Side-chain changes in a minibinder against Xenopus colipase

An arginine stands out among the leucines and other nonpolar residues on one face of colipase from Xenopus tropicalis, the protein cofactor of pancreatic lipase. This face, made mostly of loops, is the site for an 80-residue helical minibinder. All structures and binding effects here are computed, not measured, and may be mistaken.

Target sequence: IPDEKGLIFNLDNGELCLQTAQCKSGCCHRNSGVSLARCAPKAAETQKCSPLHIYGTYYFCPCESGLTCEVDRSIVGSITNTDYGYCEDQNNTTI

Starting binder: SAPMKMRMLFLEQVQKALNKGEFDKLKNENDARNLHYRIMKIVKKEMDEPMSKKDLKMVTFEPFEFLMQVYKRVLKKLAQ

The arginine, target R30, forms a salt bridge with binder E62 and lies near the like charge of binder R7. From helix 3, binder F66 rests against target I8, L16 and L18, while binder R73 pairs with target E15. Helix 1 runs from target Y55 toward target I8. Each round modifies the running best, initially this design.

1. The complex bearing M8->S is likely far looser than the starting one. Binder M8, in helix 1, only grazes target Q19, yet with serine the binder cannot be placed reliably on the target. So marginal a contact does not explain the loss, although serine's low helix propensity may unsettle helix 1. M8 stays.

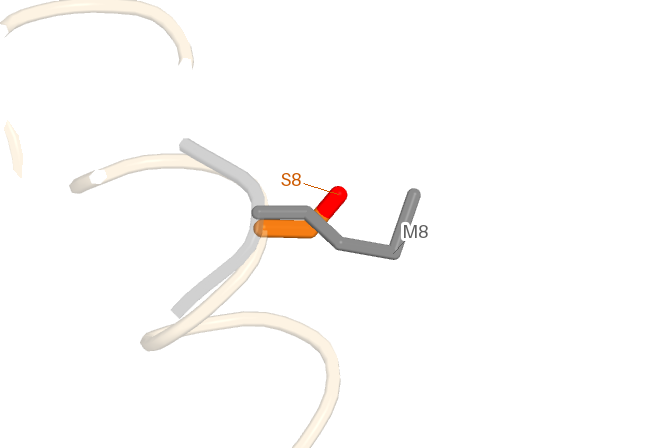
M8->S, with the old binder laid onto the new pose; close-ups show old side chains gray, new ones orange and target residues blue, though none is near enough here. In every panel, a dashed line is a polar contact in that particular model; a bond that most other predictions lack is treated as absent in the text.

2. In summary, E46->K/P63->L is a large predicted improvement. Binder position 46, in helix 2, has no lasting target contact with either side chain. In helix 3, P63 only brushes target L18, whereas leucine packs against it. Binder F61 also gains contact with target L36, binder D24 meets target I1, and binder Q15 hydrogen-bonds to target E4, while binder P3 and R7 let go of target Y55. Leucine plausibly adds nonpolar surface and relieves a helix of proline, but neither change is tested alone. Both enter the running best.

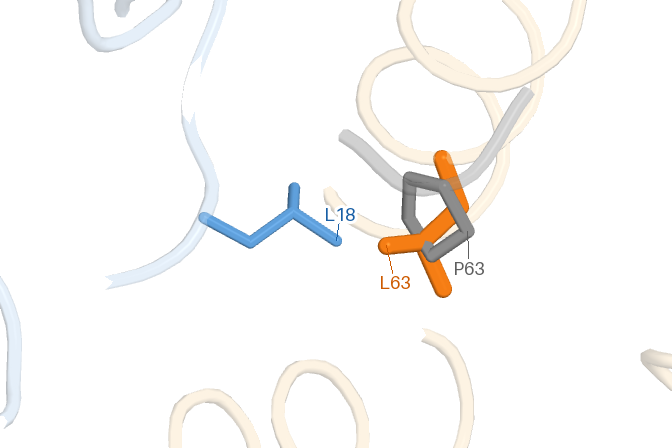
P63->L beside target L18.

3. The prediction marks D24->K as probably affinity-reducing. Binder D24, in a loop, lies against target I1 and hydrogen-bonds to its backbone; lysine does neither. An acid may suit the start of the target chain, with its free amino group, better than a base does. D24 is retained.

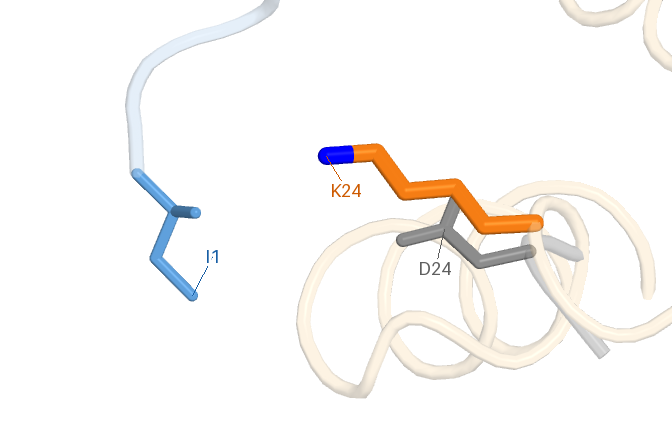
D24->K beside target I1.

4. If the binder is given H36->F, it will likely bind the target about as before. Neither histidine nor phenylalanine at this helix 2 position keeps in touch with the target, so the more hydrophobic ring apparently has nothing to add to the interface. The change is not kept.

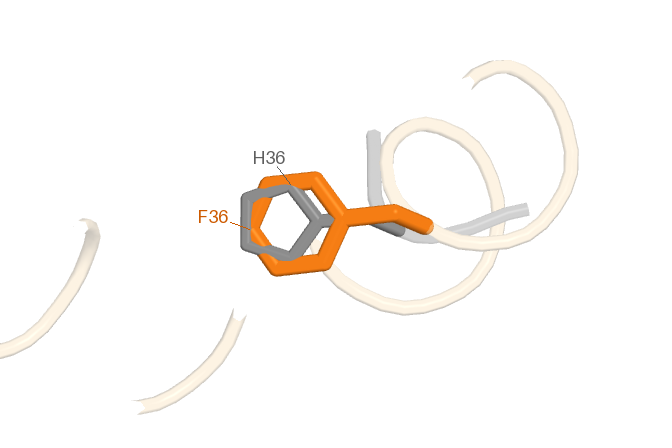
H36->F, with no target residue near enough to draw.

5. If E12->N/Y37->K were made, binding would be expected to weaken. Binder positions 12, in helix 1, and 37, in helix 2, lack persistent target contacts before and after. Elsewhere, binder M4 parts from target G56, binder L11 from target Q19, and binder Q15 from target E4. This suggests an indirect shift of helix 1 that cannot be assigned to either change. Both are set aside.

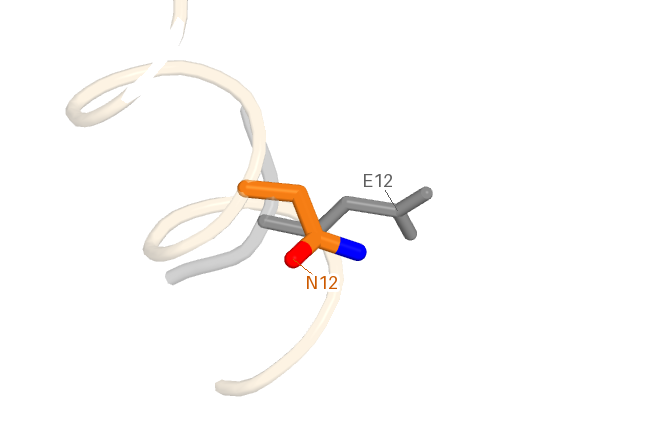
E12->N, with no target residue in drawing range.

6. Variant H36->F/Y37->K behaves in the prediction as a probably compromised binder. Neither helix 2 position holds the target in either form. Some packing is gained, including binder L11 against target F9, but the hydrogen bonds from binder Q15 to target E4 and from binder D24 to target I1 disappear. Since H36->F alone is neutral, suspicion falls tentatively on K37 or the combination. The running best stands.

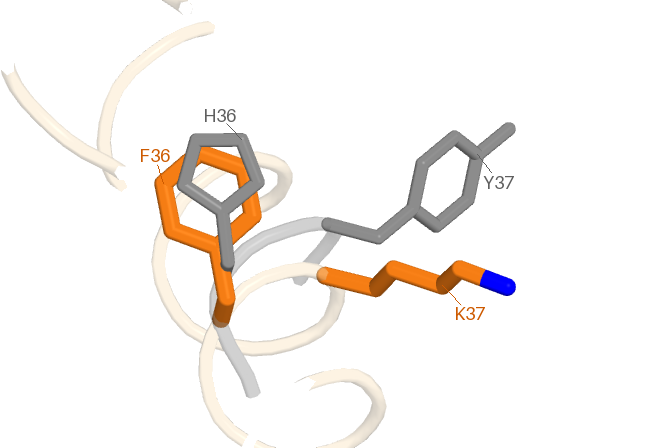
H36->F/Y37->K, with no target residue close enough to show.

7. The complex bearing L78->K is likely about as tight as the running best. Binder L78, late in helix 3, packs against target I1. Lysine gives that up, and binder D24 also releases I1, while binder K77 gains packing and a backbone hydrogen bond with target K5, perhaps in compensation. Binder Q15 again loses its bond to target E4, so that loss alone is a poor explanation of earlier setbacks. L78 remains.

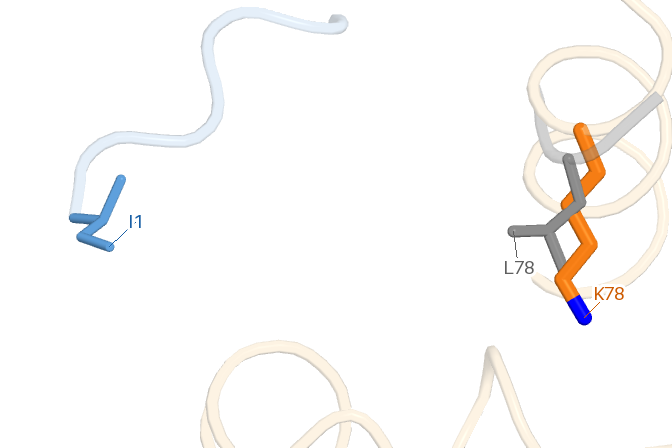
L78->K beside target I1.

8. L78->F amounts to a large predicted setback. Where leucine touches target I1, phenylalanine leaves the binder without a dependable bound arrangement. Lysine sheds the same contact at no evident cost, so the likelier difficulty is accommodating a rigid, bulky ring. The change is discarded.

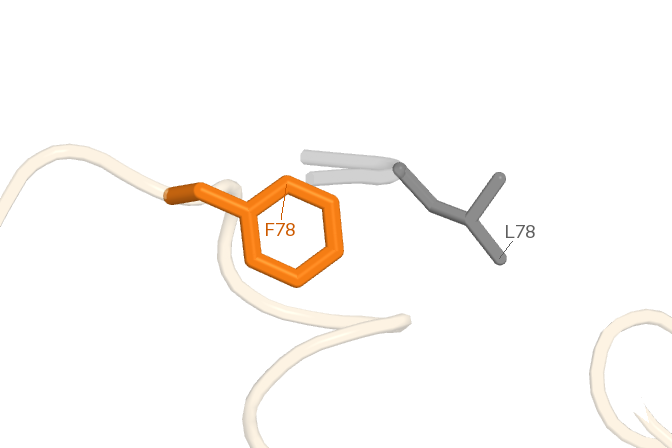
L78->F, with the old binder laid onto the new pose and no target residue near enough to draw.

9. V70->I/R73->Y is computed to be strongly affinity-reducing. In helix 3, binder V70 contacts target I8, while binder R73 bridges to target E15, lies against target L7 and hydrogen-bonds to the backbone of target G6. The variant has no trustworthy placement. Tyrosine cannot replace the charge pair, and isoleucine may crowd I8, but their effects cannot be separated. Neither is adopted.

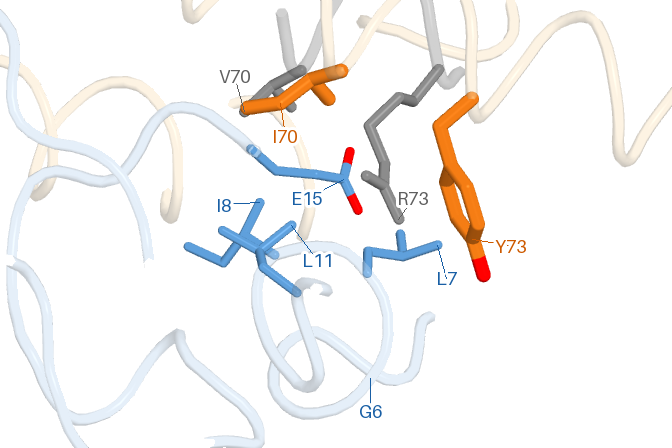
V70->I/R73->Y among target G6, L7, I8, L11 and E15.

10. If the binder is given M4->E/Y37->K, it will likely bind the target better. Binder M4 touches target Q19 and G56, whereas glutamate has no regular partner, and position 37 has none either way. The contacts do not explain the gain. Glutamate near the start of helix 1 may favor the helix dipole or offset the charge of binder R7. K37 appears in two less favorable variants, which points toward position 4 without isolating it. Both changes are carried forward.

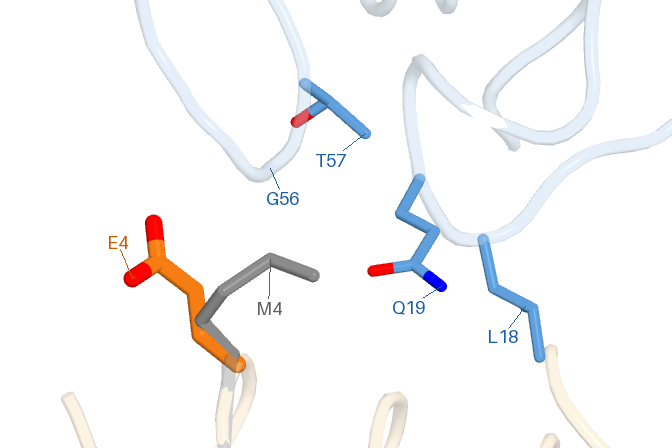
M4->E with target L18, Q19, G56 and T57.

11. If E4->M/Y71->F were made, predicted binding would be compromised. The restored methionine touches target Q19 again, while binder position 71 stays out of the interface with either ring. Binder L18 and V70 both lose contact with target I8. The result fits a preference for glutamate at binder position 4, although removing the tyrosine hydroxyl may also matter. The binder keeps E4 and Y71.

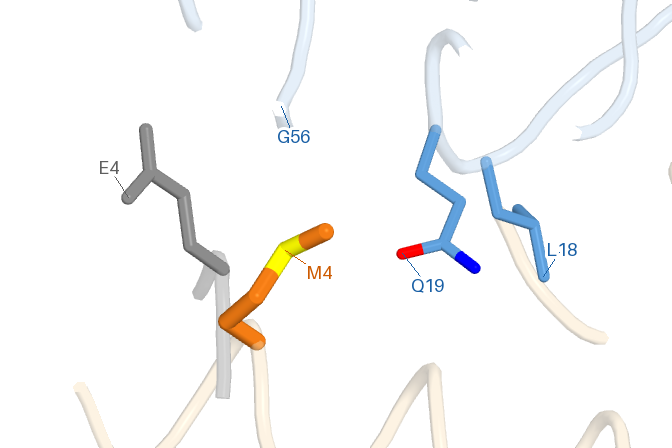
E4->M with target L18, Q19 and G56.

12. Variant Q69->R is modelled as roughly equivalent to the running best. Binder Q69, in helix 3, lies against target L16 and hydrogen-bonds to its backbone. Arginine keeps the packing but trades that bond for a salt bridge with target E15, while binder R73 loses its bond to target G6. Gains and losses appear to cancel, and Q69 stays.

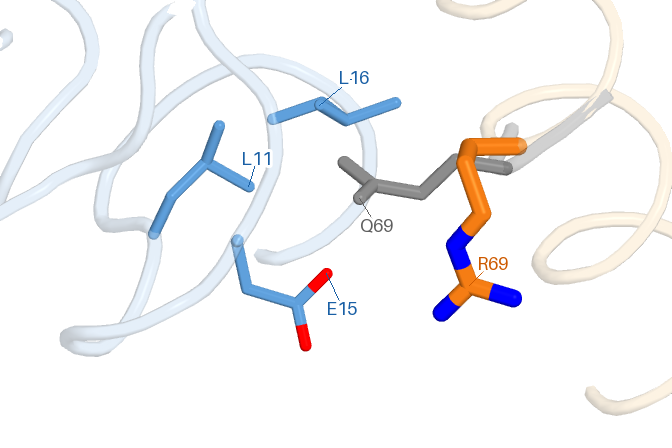
Q69->R with target L11, E15 and L16.

13. The complex bearing L9->I/L75->A is likely no tighter or looser than the running best. These binder positions, in helices 1 and 3, make no sustained target contact before or after, which may be why branching at one and shortening at the other are tolerated together. New contacts elsewhere, such as binder N19 with target D3, bring no evident benefit. The pair is left out.

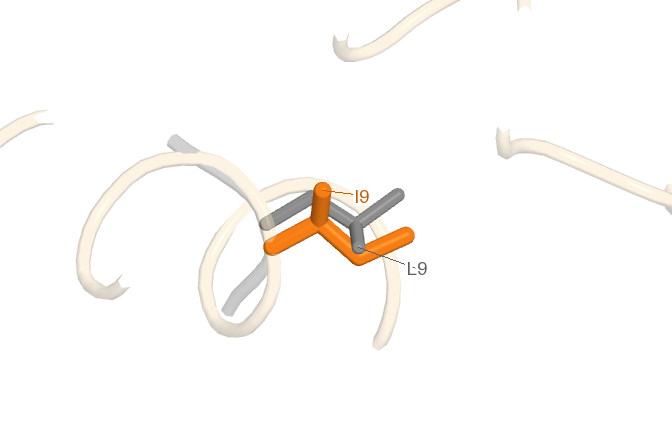
L9->I, with no target residue close enough to show.

14. In summary, M58->F is a predicted improvement. Binder M58, in helix 3, scarcely reaches target V34, whereas phenylalanine lies against target V34, S35 and L36. Binder R73 also adds packing to its salt bridge with target E15. The gain belongs to this single change, presumably because a broad ring covers the largely nonpolar loop better than a flexible chain. F58 joins the running best.

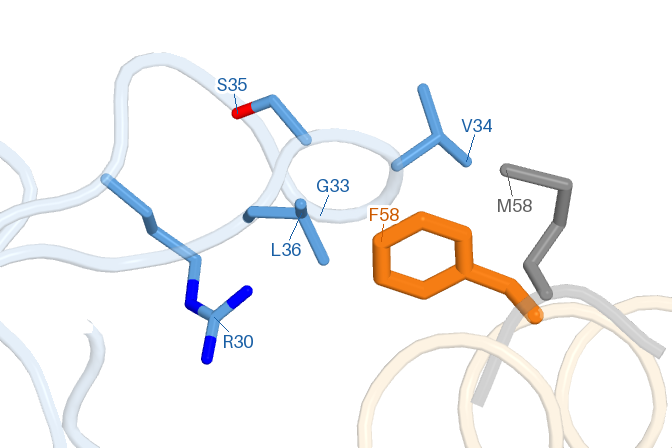
M58->F with target R30, G33, V34, S35 and L36.

15. The prediction marks F66->M as affinity-reducing. Binder F66 spans target I8, L16 and L18. Methionine keeps both leucines and adds target C17, but loses I8. The ring's breadth seems to link parts of the hydrophobic patch that the slimmer chain cannot cover together. F66 is retained.

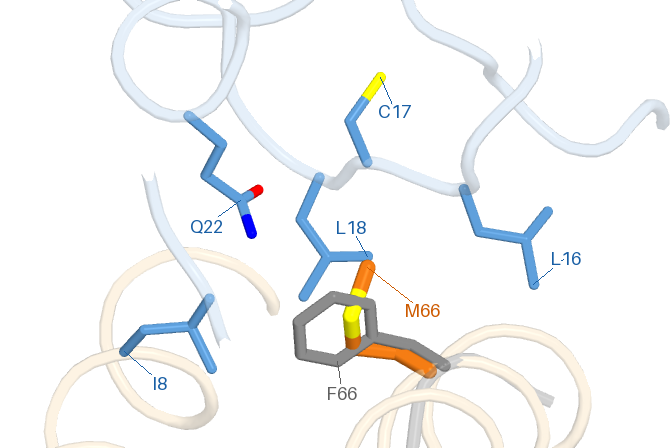
F66->M with target I8, L16, C17, L18 and Q22.

The best design overall comes from round 14. It carries M4->E/Y37->K/E46->K/M58->F/P63->L and is predicted to bind far better than the start, with a confidently modelled interface.

Final binder: SAPEKMRMLFLEQVQKALNKGEFDKLKNENDARNLHKRIMKIVKKKMDEPMSKKDLKFVTFELFEFLMQVYKRVLKKLAQ

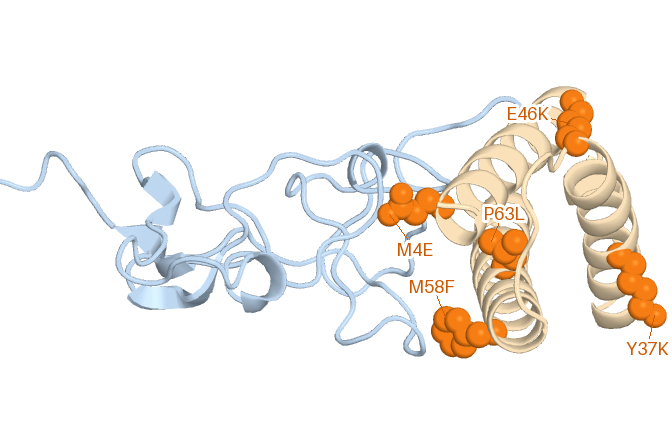
The whole final complex, with the target pale blue, the binder pale orange and side chains that differ from the start as orange spheres.

The predictions favor a hydrophobic face on binder helix 3: phenylalanine at 58 against target V34 to L36, F61 against target L36, leucine rather than proline at 63 against target L18, and phenylalanine at 66 across target I8, L16 and L18. Binder L11, Q15, L18 and V70 complete the cover of target I8. Around this core, binder E62 and R73 complement the charges of target R30 and E15, and position 69 accepts glutamine or arginine. Acids appear preferable at binder positions 4 and 24, although the evidence at 24 is tentative, and that at 4 and 63 comes from paired changes. The predictions disfavor serine at binder position 8, phenylalanine at 78, methionine at 66 and the pair V70->I/R73->Y. Even positions with little target contact can be costly to change.